Student: How does this starting design, an 83-residue minibinder, sit on its target, an acyltransferase from Bacteroidota?

Target: MSIQQNLHLTCAHSIIIGKHTAIAANVTITDIHHPYIDIDIAIEKQDIEVGRVQIGEDSKIYNNVVILPNVIIGKHVTIGANSVVTKNIPDYCVAVGIPACIVKRYCFETQSWRKTDAQGNFID

Starting binder: SGPVLILERIDGGKKLRLVLRPEVKKKDLEASRPEIEAERAANVKIIQDNFEVDLAKATVKEEIDKDGNAVVTVIFPLLRPNQ

Modelled complex:
């Protein structure tokens, strides 16, 4: 596991980083957020929601990525720079963007990396 | 490569528990001591940069798990626990 400069962590419950995972500079990982649903209560006064974050083994998290609460990133996942990860990312995927969407996934049947839609379904 | 890093809030939010798994077997522990200590120090610095911890009261425990692997646990009291 390697972690470059300026890793920002917020931990109200737990954060797990798997072995051999590389985290580039200026990454943010947070396991809390304030809900916004009750329009009669100031946002910072609404009860926080906590959702653990897990990053699997052998993954690469590029510069300036933000990982939000209740996200499980699988093993051997690449998250492109400047992405915001709001949903789980399965094993052996490449995801990019705001919000991060899957663009490639390893296909064990063909033994190759294939292009996908945003949900990780093969399209090539 | 690097160890598993597990960071948890414990004791009603008053403490942080950092667990490191350096991938070192019991038989290799003393030969790997400098690497294990450097890795702990680097991860402790990450904790200091992100949390107001009481380092003077932090505790370090080193154990061997059921598979013969080293596990290093650091527990930090927080100076300003969330109320």
């Amino acid at each position: 596991m390697s972690i470059q400069q300026n890793l920002h962590l917020t931990c109200a419950h737990s954060i797990i980083i798997g072995k051999h995972t590389a985290i580039a500079a200026n990454v943010t990982i947070t396991d809390i957020h304030h809900p916004y649903i009750d329009i009669d209560i100031a946002i910072e006064k609404q009860d926080i929601e906590v959702g653990r974050v897990q990053i699997g083994e052998d993954s690469k998290i590029y510069n300036n990525v933000v990982i939000l609460p209740n996200v499980i990133i699988g093993k051997h996942v690449t998250i492109g720079a400047n992405s915001v990860v709001t949903k789980n990312i399965p094993d052996y995927c490449v995801a990019v963007g705001i919000p991060a969407c899957i663009v490639k996934r390893y296909c064990f049947e063909t033994q190759s990396w294939r292009k996908t839609d945003a949900q990780g379904n093969f399209i090539d | 490569s690097g160890p598993v890093l597990i960071l948890e809030r414990i004791d009603g939010g008053k403490k942080l528990r950092l667990v490191l798994r350096p991938e070192v077997k019991k038989k290799d522990l003393e030969a790997s001591r400098p690497e294990i200590e450097a890795e702990r120090a680097a991860n402790v610095k990450i904790i200091q940069d992100n949390f107001e911890v009481d380092l003077a009261k932090a505790t370090v425990k080193e154990e061997i798990d059921k598979d013969g692997n080293a596990v290093v646990t650091v527990i930090f009291p927080l100076l300003r626990p969330n109320q």

Tutor: Its first strand pairs with the target's backbone at His13, Ile15 and Ile17. Binder Arg9 hydrogen-bonds to the backbone of target Cys11, and binder Asn50 to that of target Leu7 and Leu9. Binder Phe51 rests on target Leu9 and Cys11, while binder Glu23 forms a salt bridge with target Lys19. All structures and binding effects here are computed, not measured.

Student: Taking that as the template, the best design so far, rate the binder swap p.Ser1Ile: helps, hurts, or neutral?

Tutor: Neutral, by prediction. The terminal serine has no stable contact, and isoleucine only grazes target Met1.

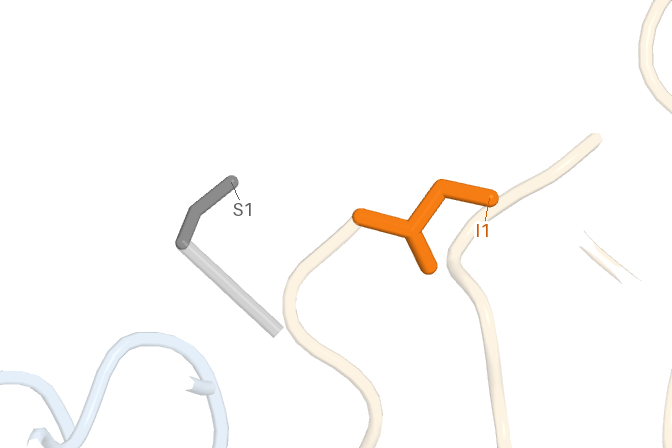
The p.Ser1Ile swap, old side chain gray and new orange; target residues, blue in close-ups, are too distant to appear. Each close-up shows one of several predicted models, with close polar atoms joined by dashes; the text follows the consensus of the predictions, so the two can differ.

Student: Would p.Leu5Glu + p.Leu7Lys make the binder better?

Tutor: Probably not; it looks far worse. Strand pairing survives, but binder position 5 stops packing against target Met1 and Ile17, and position 7 trades target Cys11 for Leu9. Charges may suit this greasy surface poorly, though neither swap can be blamed individually.

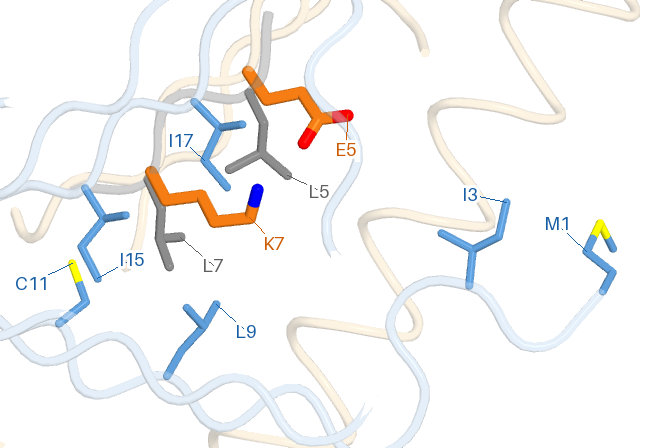
The p.Leu5Glu + p.Leu7Lys swaps with target Met1, Leu9, Cys11 and Ile17.

Student: How's binding affected by p.Arg9Tyr?

Tutor: Very negatively, in the prediction. Arginine bonds to target Cys11 and His13 and lies against Ala12. Tyrosine yields no reliable pose, suggesting that arginine anchors this end of the strand.

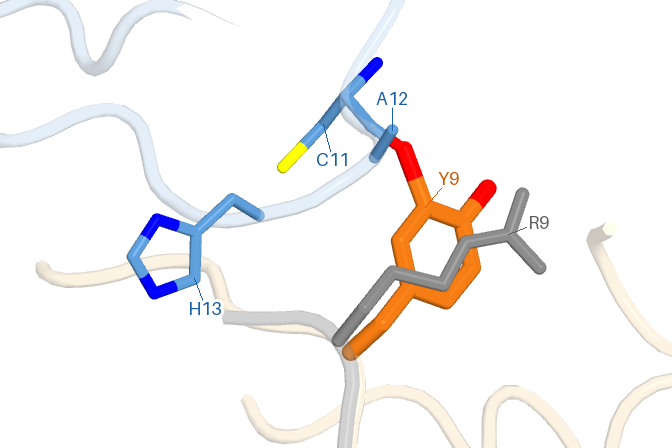
The p.Arg9Tyr swap with target Cys11, Ala12 and His13.

Student: How would you rate p.Asn43Gly?

Tutor: It's predicted to help, and becomes the template. Asparagine on this helix brushes target Met1 and Ile3; glycine brushes only Met1. Binder Val4, Leu20 and Glu23 gain packing on target Ile17, Met1 and His20 respectively, so removing the side chain may let the partners settle closer.

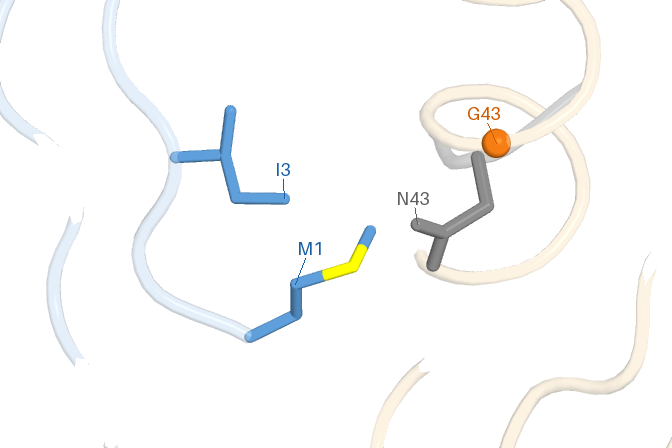
The p.Asn43Gly swap with target Met1 and Ile3.

Student: Would p.Glu39Ile improve things?

Tutor: Probably not; it looks unchanged. Glutamate touches target Met1 and hydrogen-bonds to its backbone, while isoleucine makes no lasting contact. That bond seems dispensable.

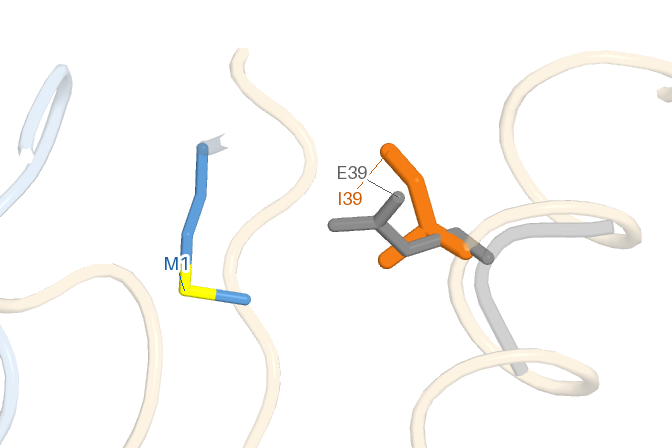
The p.Glu39Ile swap with target Met1.

Student: What does p.Val4Thr do to binding?

Tutor: It improves the prediction and is carried forward. Valine packs against target Met1 and Ile17 through Lys19, and pairs with Ile17's backbone. Threonine, similarly sized but bearing a hydroxyl, instead hydrogen-bonds to the backbone of target Lys19. Binder Gly2 also pairs with target His20, and binder Glu23 regains its salt bridge. This more polar arrangement may suit the target's loop.

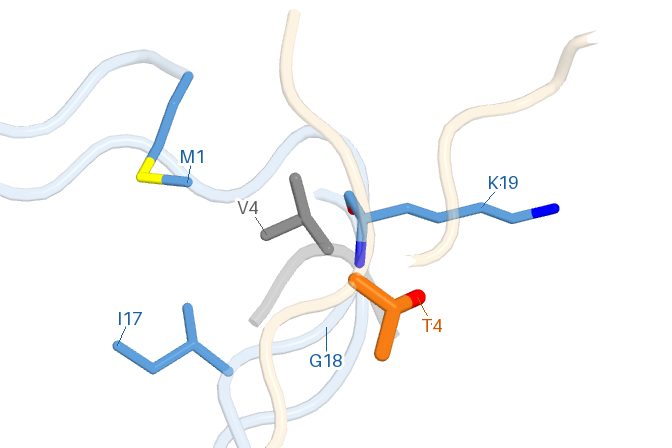
The p.Val4Thr swap with target Met1, Ile17, Gly18 and Lys19.

Student: Does p.Thr4Tyr help or hurt?

Tutor: Neither, by prediction. Threonine's bond and the binder Gly2 pairing disappear, but tyrosine packs against target Met1 and Lys19 and restores backbone pairing with Ile17, perhaps an even trade.

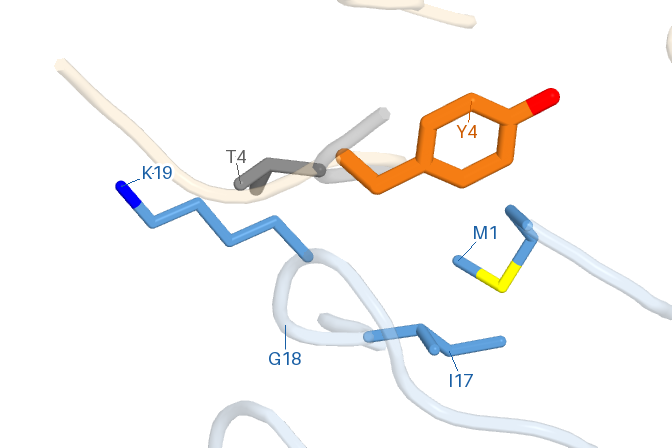
The p.Thr4Tyr swap with target Met1, Ile17 and Lys19.

Student: Would p.Leu5Met + p.Ile6Thr be better?

Tutor: Probably not; this variant looks unchanged. Methionine keeps leucine's contacts with target Met1 and Ile17, while threonine only skims target Ile16, where isoleucine packs. Binder Pro3 picks up that contact, possibly compensating.

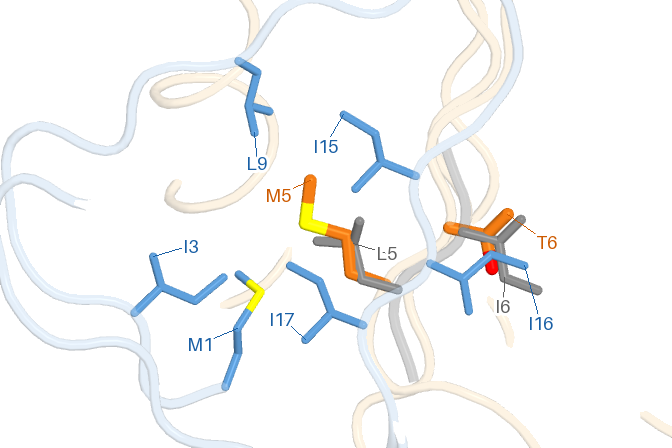
The p.Leu5Met + p.Ile6Thr swaps with target Met1, Ile16 and Ile17.

Student: How's binding affected by p.Leu5Met alone?

Tutor: It isn't, really, in the model. Here methionine loses leucine's packing on target Met1 and Ile17 but keeps the backbone bond to Ile17, which may matter more.

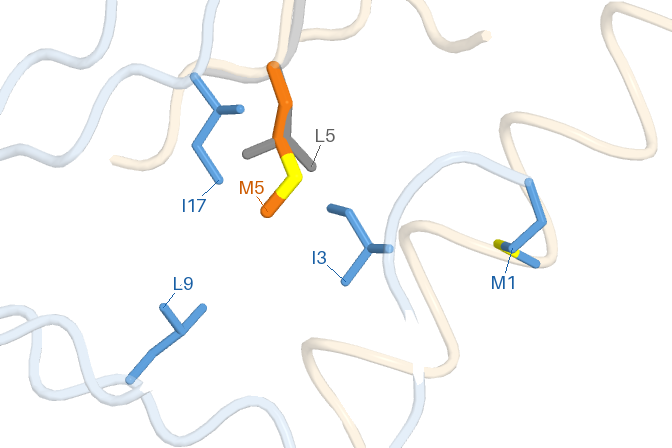
The p.Leu5Met swap with target Met1 and Ile17.

Student: What's your rating for p.Ser1Ala?

Tutor: Predicted neutral, so the template stays. Serine now grazes target Met1, Ser2 and His20, and alanine rests on His20. The binder's tip appears permissive.

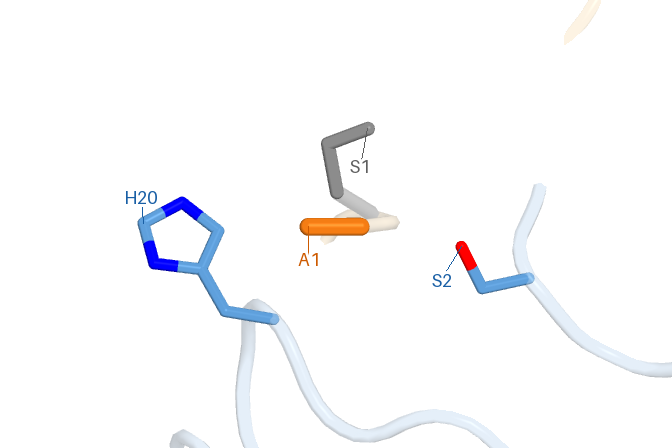
The p.Ser1Ala swap with target Ser2 and His20.

Student: Would p.Asn50Val strengthen binding?

Tutor: Probably not; it looks much worse. Asparagine's amide hydrogen-bonds to the backbone of target Leu7 and Leu9, and the residue also packs on His8. Valine merely packs against Leu9, plausibly leaving those backbone groups without a partner.

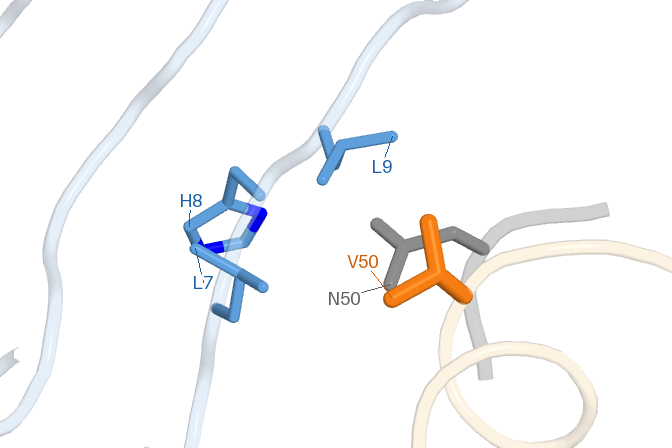
The p.Asn50Val swap with target Leu7, His8 and Leu9.

Student: How does binding respond to p.Glu23Asp + p.Glu39Asp?

Tutor: Positively, by prediction, making this the template. Binder Asp23 keeps the salt bridge to target Lys19 but drops the hydrogen bond to His20, which gains one from binder Gly2. Binder Asp39 still holds target Met1. Shorter acids may make these contacts with less flexibility to lose, but neither swap earns separate credit.

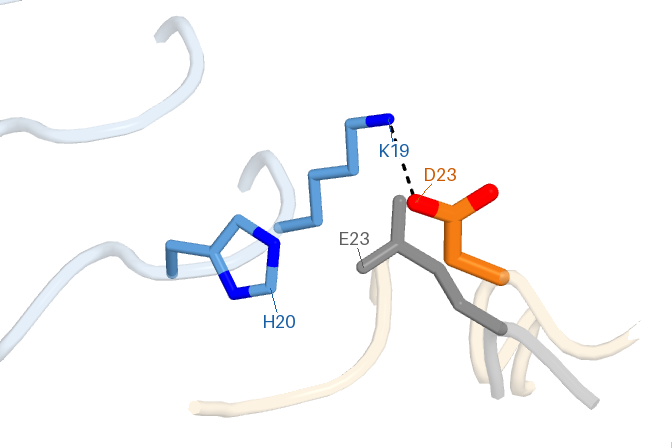
The p.Glu23Asp swap with target Lys19 and His20.

Student: Is p.Thr4Ile helpful, harmful, or neutral?

Tutor: Very harmful, the model predicts. Isoleucine packs on target Lys19 without bonding to its backbone, and binder Asp23 loses its packing there. Tyrosine manages without that bond, but pairs with target Ile17; isoleucine does neither, which may explain the difference.

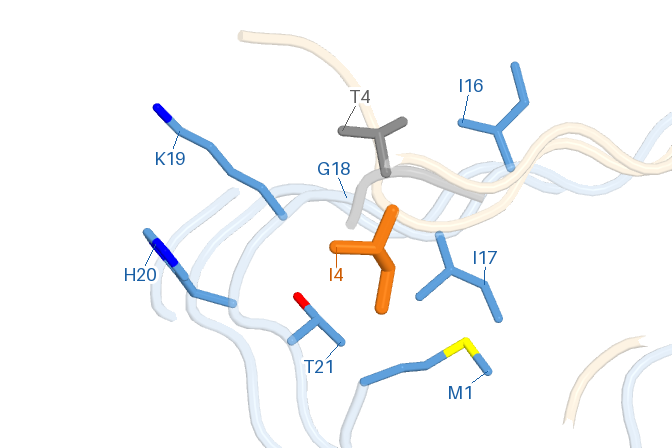
The p.Thr4Ile swap with target Ile17, Gly18, Lys19 and His20.

Student: Would p.Leu5Val make the binder better?

Tutor: Probably not; it looks about the same. In this template, leucine's only steady contact is its backbone bond with target Ile17, and valine, a good strand former, preserves it.

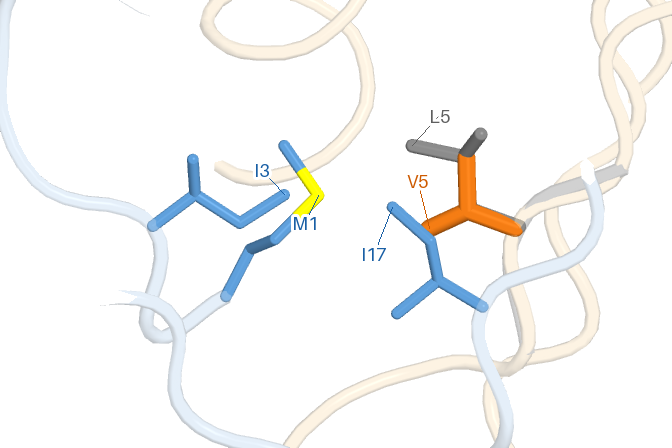
The p.Leu5Val swap with target Met1, Ile3 and Ile17.

Student: How's binding affected by p.Leu16Glu?

Tutor: Predicted binding drops sharply. Leucine, on the binder's second strand, has no regular target contact, and glutamate just brushes target Cys11. The contacts don't explain this; perhaps the charge disturbs the binder's own packing.

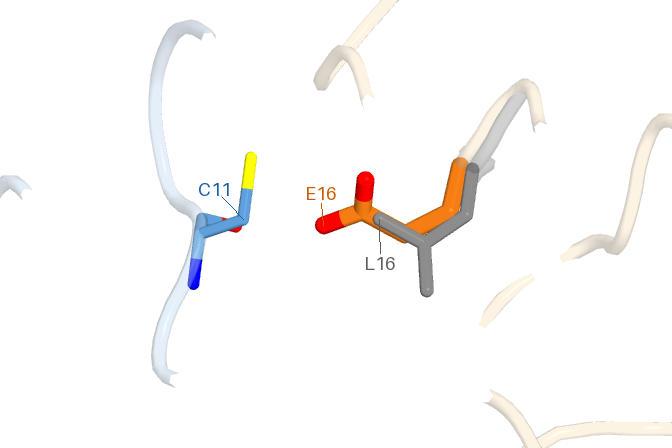
The p.Leu16Glu swap with target Cys11.

Student: How do you rate p.Ala42Leu + p.Ile46Arg?

Tutor: Neutral, as modelled. Leucine packs against target Met1, which alanine hardly reaches. Arginine keeps isoleucine's contact with target Ile3, loses Leu7, and hydrogen-bonds to the backbone of Ile3 and Gln4. Gains and losses may cancel.

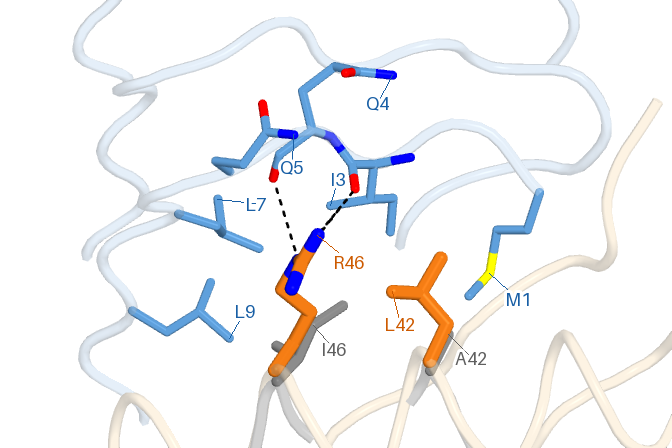
The p.Ala42Leu + p.Ile46Arg swaps with target Met1, Ile3, Gln4 and Leu7.

Student: Would p.Glu8Lys be an improvement?

Tutor: Probably not; it looks unchanged. Both side chains lie against the uncharged target Ser14, so the sign of the charge seems unimportant.

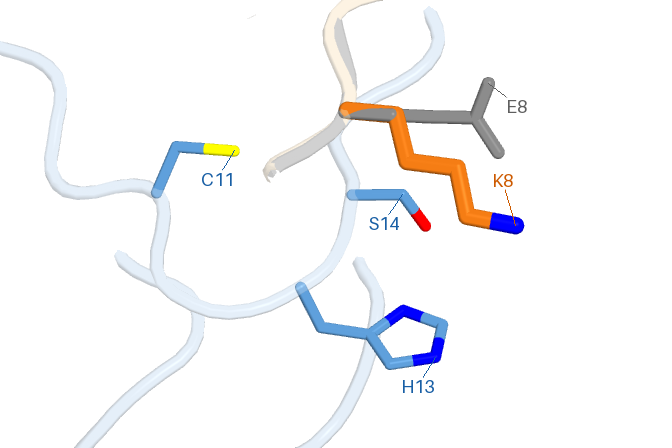
The p.Glu8Lys swap with target Cys11, His13 and Ser14.

Student: What happens to binding with p.Gly2Gln + p.Asn50Leu?

Tutor: It's predicted to weaken. Glutamine keeps backbone pairing with target His20, trading glycine's other bond there for packing. Leucine packs on target Leu7 and Leu9 without asparagine's hydrogen bonds, and binder Asp39 releases target Met1. This echoes valine at position 50, though the paired swaps leave the cause uncertain.

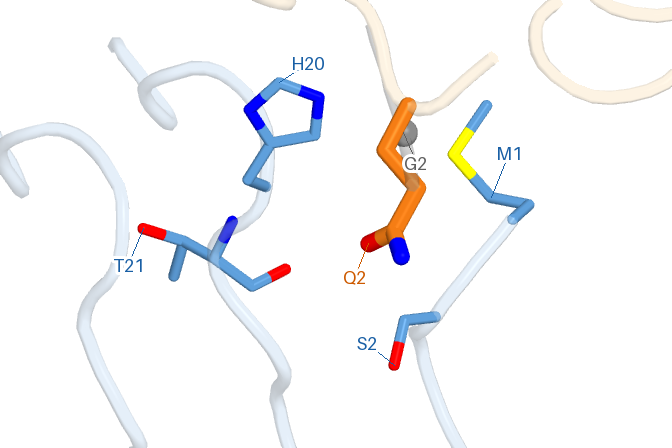
The p.Gly2Gln swap with target Met1, Ser2, His20 and Thr21.

Student: Rate p.Phe51Tyr: helps, hurts, or neutral?

Tutor: Neutral, by prediction, so it isn't kept. Phenylalanine packs against target Leu9 and Cys11; tyrosine hydrogen-bonds to their backbone instead, apparently a comparable arrangement.

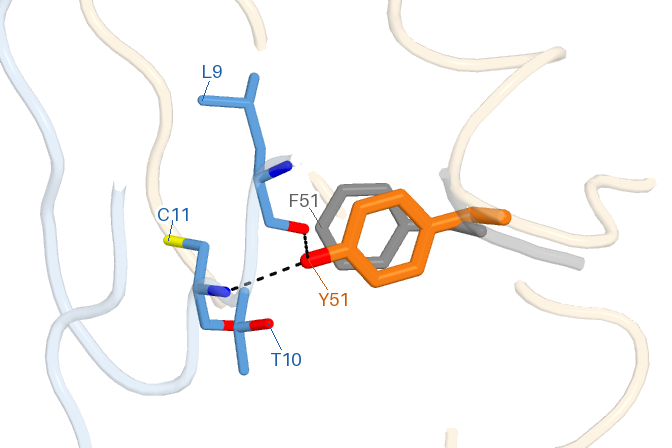
The p.Phe51Tyr swap with target Leu9, Thr10 and Cys11.

Student: Which design comes out best overall?

Tutor: The one carrying p.Val4Thr + p.Glu23Asp + p.Glu39Asp + p.Asn43Gly. It is predicted to bind far better than the start, with a confidently modelled interface.

Final binder: SGPTLILERIDGGKKLRLVLRPDVKKKDLEASRPEIEADRAAGVKIIQDNFEVDLAKATVKEEIDKDGNAVVTVIFPLLRPNQ

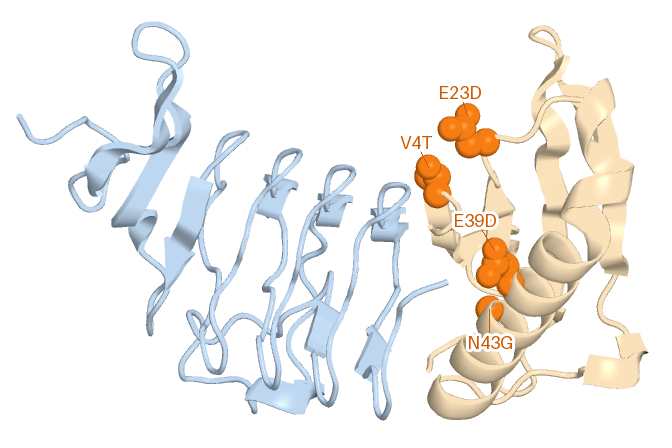
The final complex, target pale blue and binder pale orange, with side chains that differ from the start as orange spheres.

Student: So what does this target want from a binder?

Tutor: The predictions favor a strand paired with target His13, Ile15 and Ile17, supported by side chains that hydrogen-bond to the target's loop backbone: binder Arg9 to Cys11, Asn50 to Leu7 and Leu9, and Thr4 to Lys19. They also favor glycine at binder position 43 and, as a pair, aspartates at 23 and 39, facing target Lys19 and Met1.

Binder position 5 accepts leucine, methionine or valine, position 51 phenylalanine or tyrosine, and positions 1 and 8 appear tolerant. Keep the binder's leucines at 7 and 16. The predictions argue against charging 5 and 7 together, glutamate at 16, tyrosine at 9, isoleucine at 4, and replacing Asn50's amide with a purely hydrophobic side chain.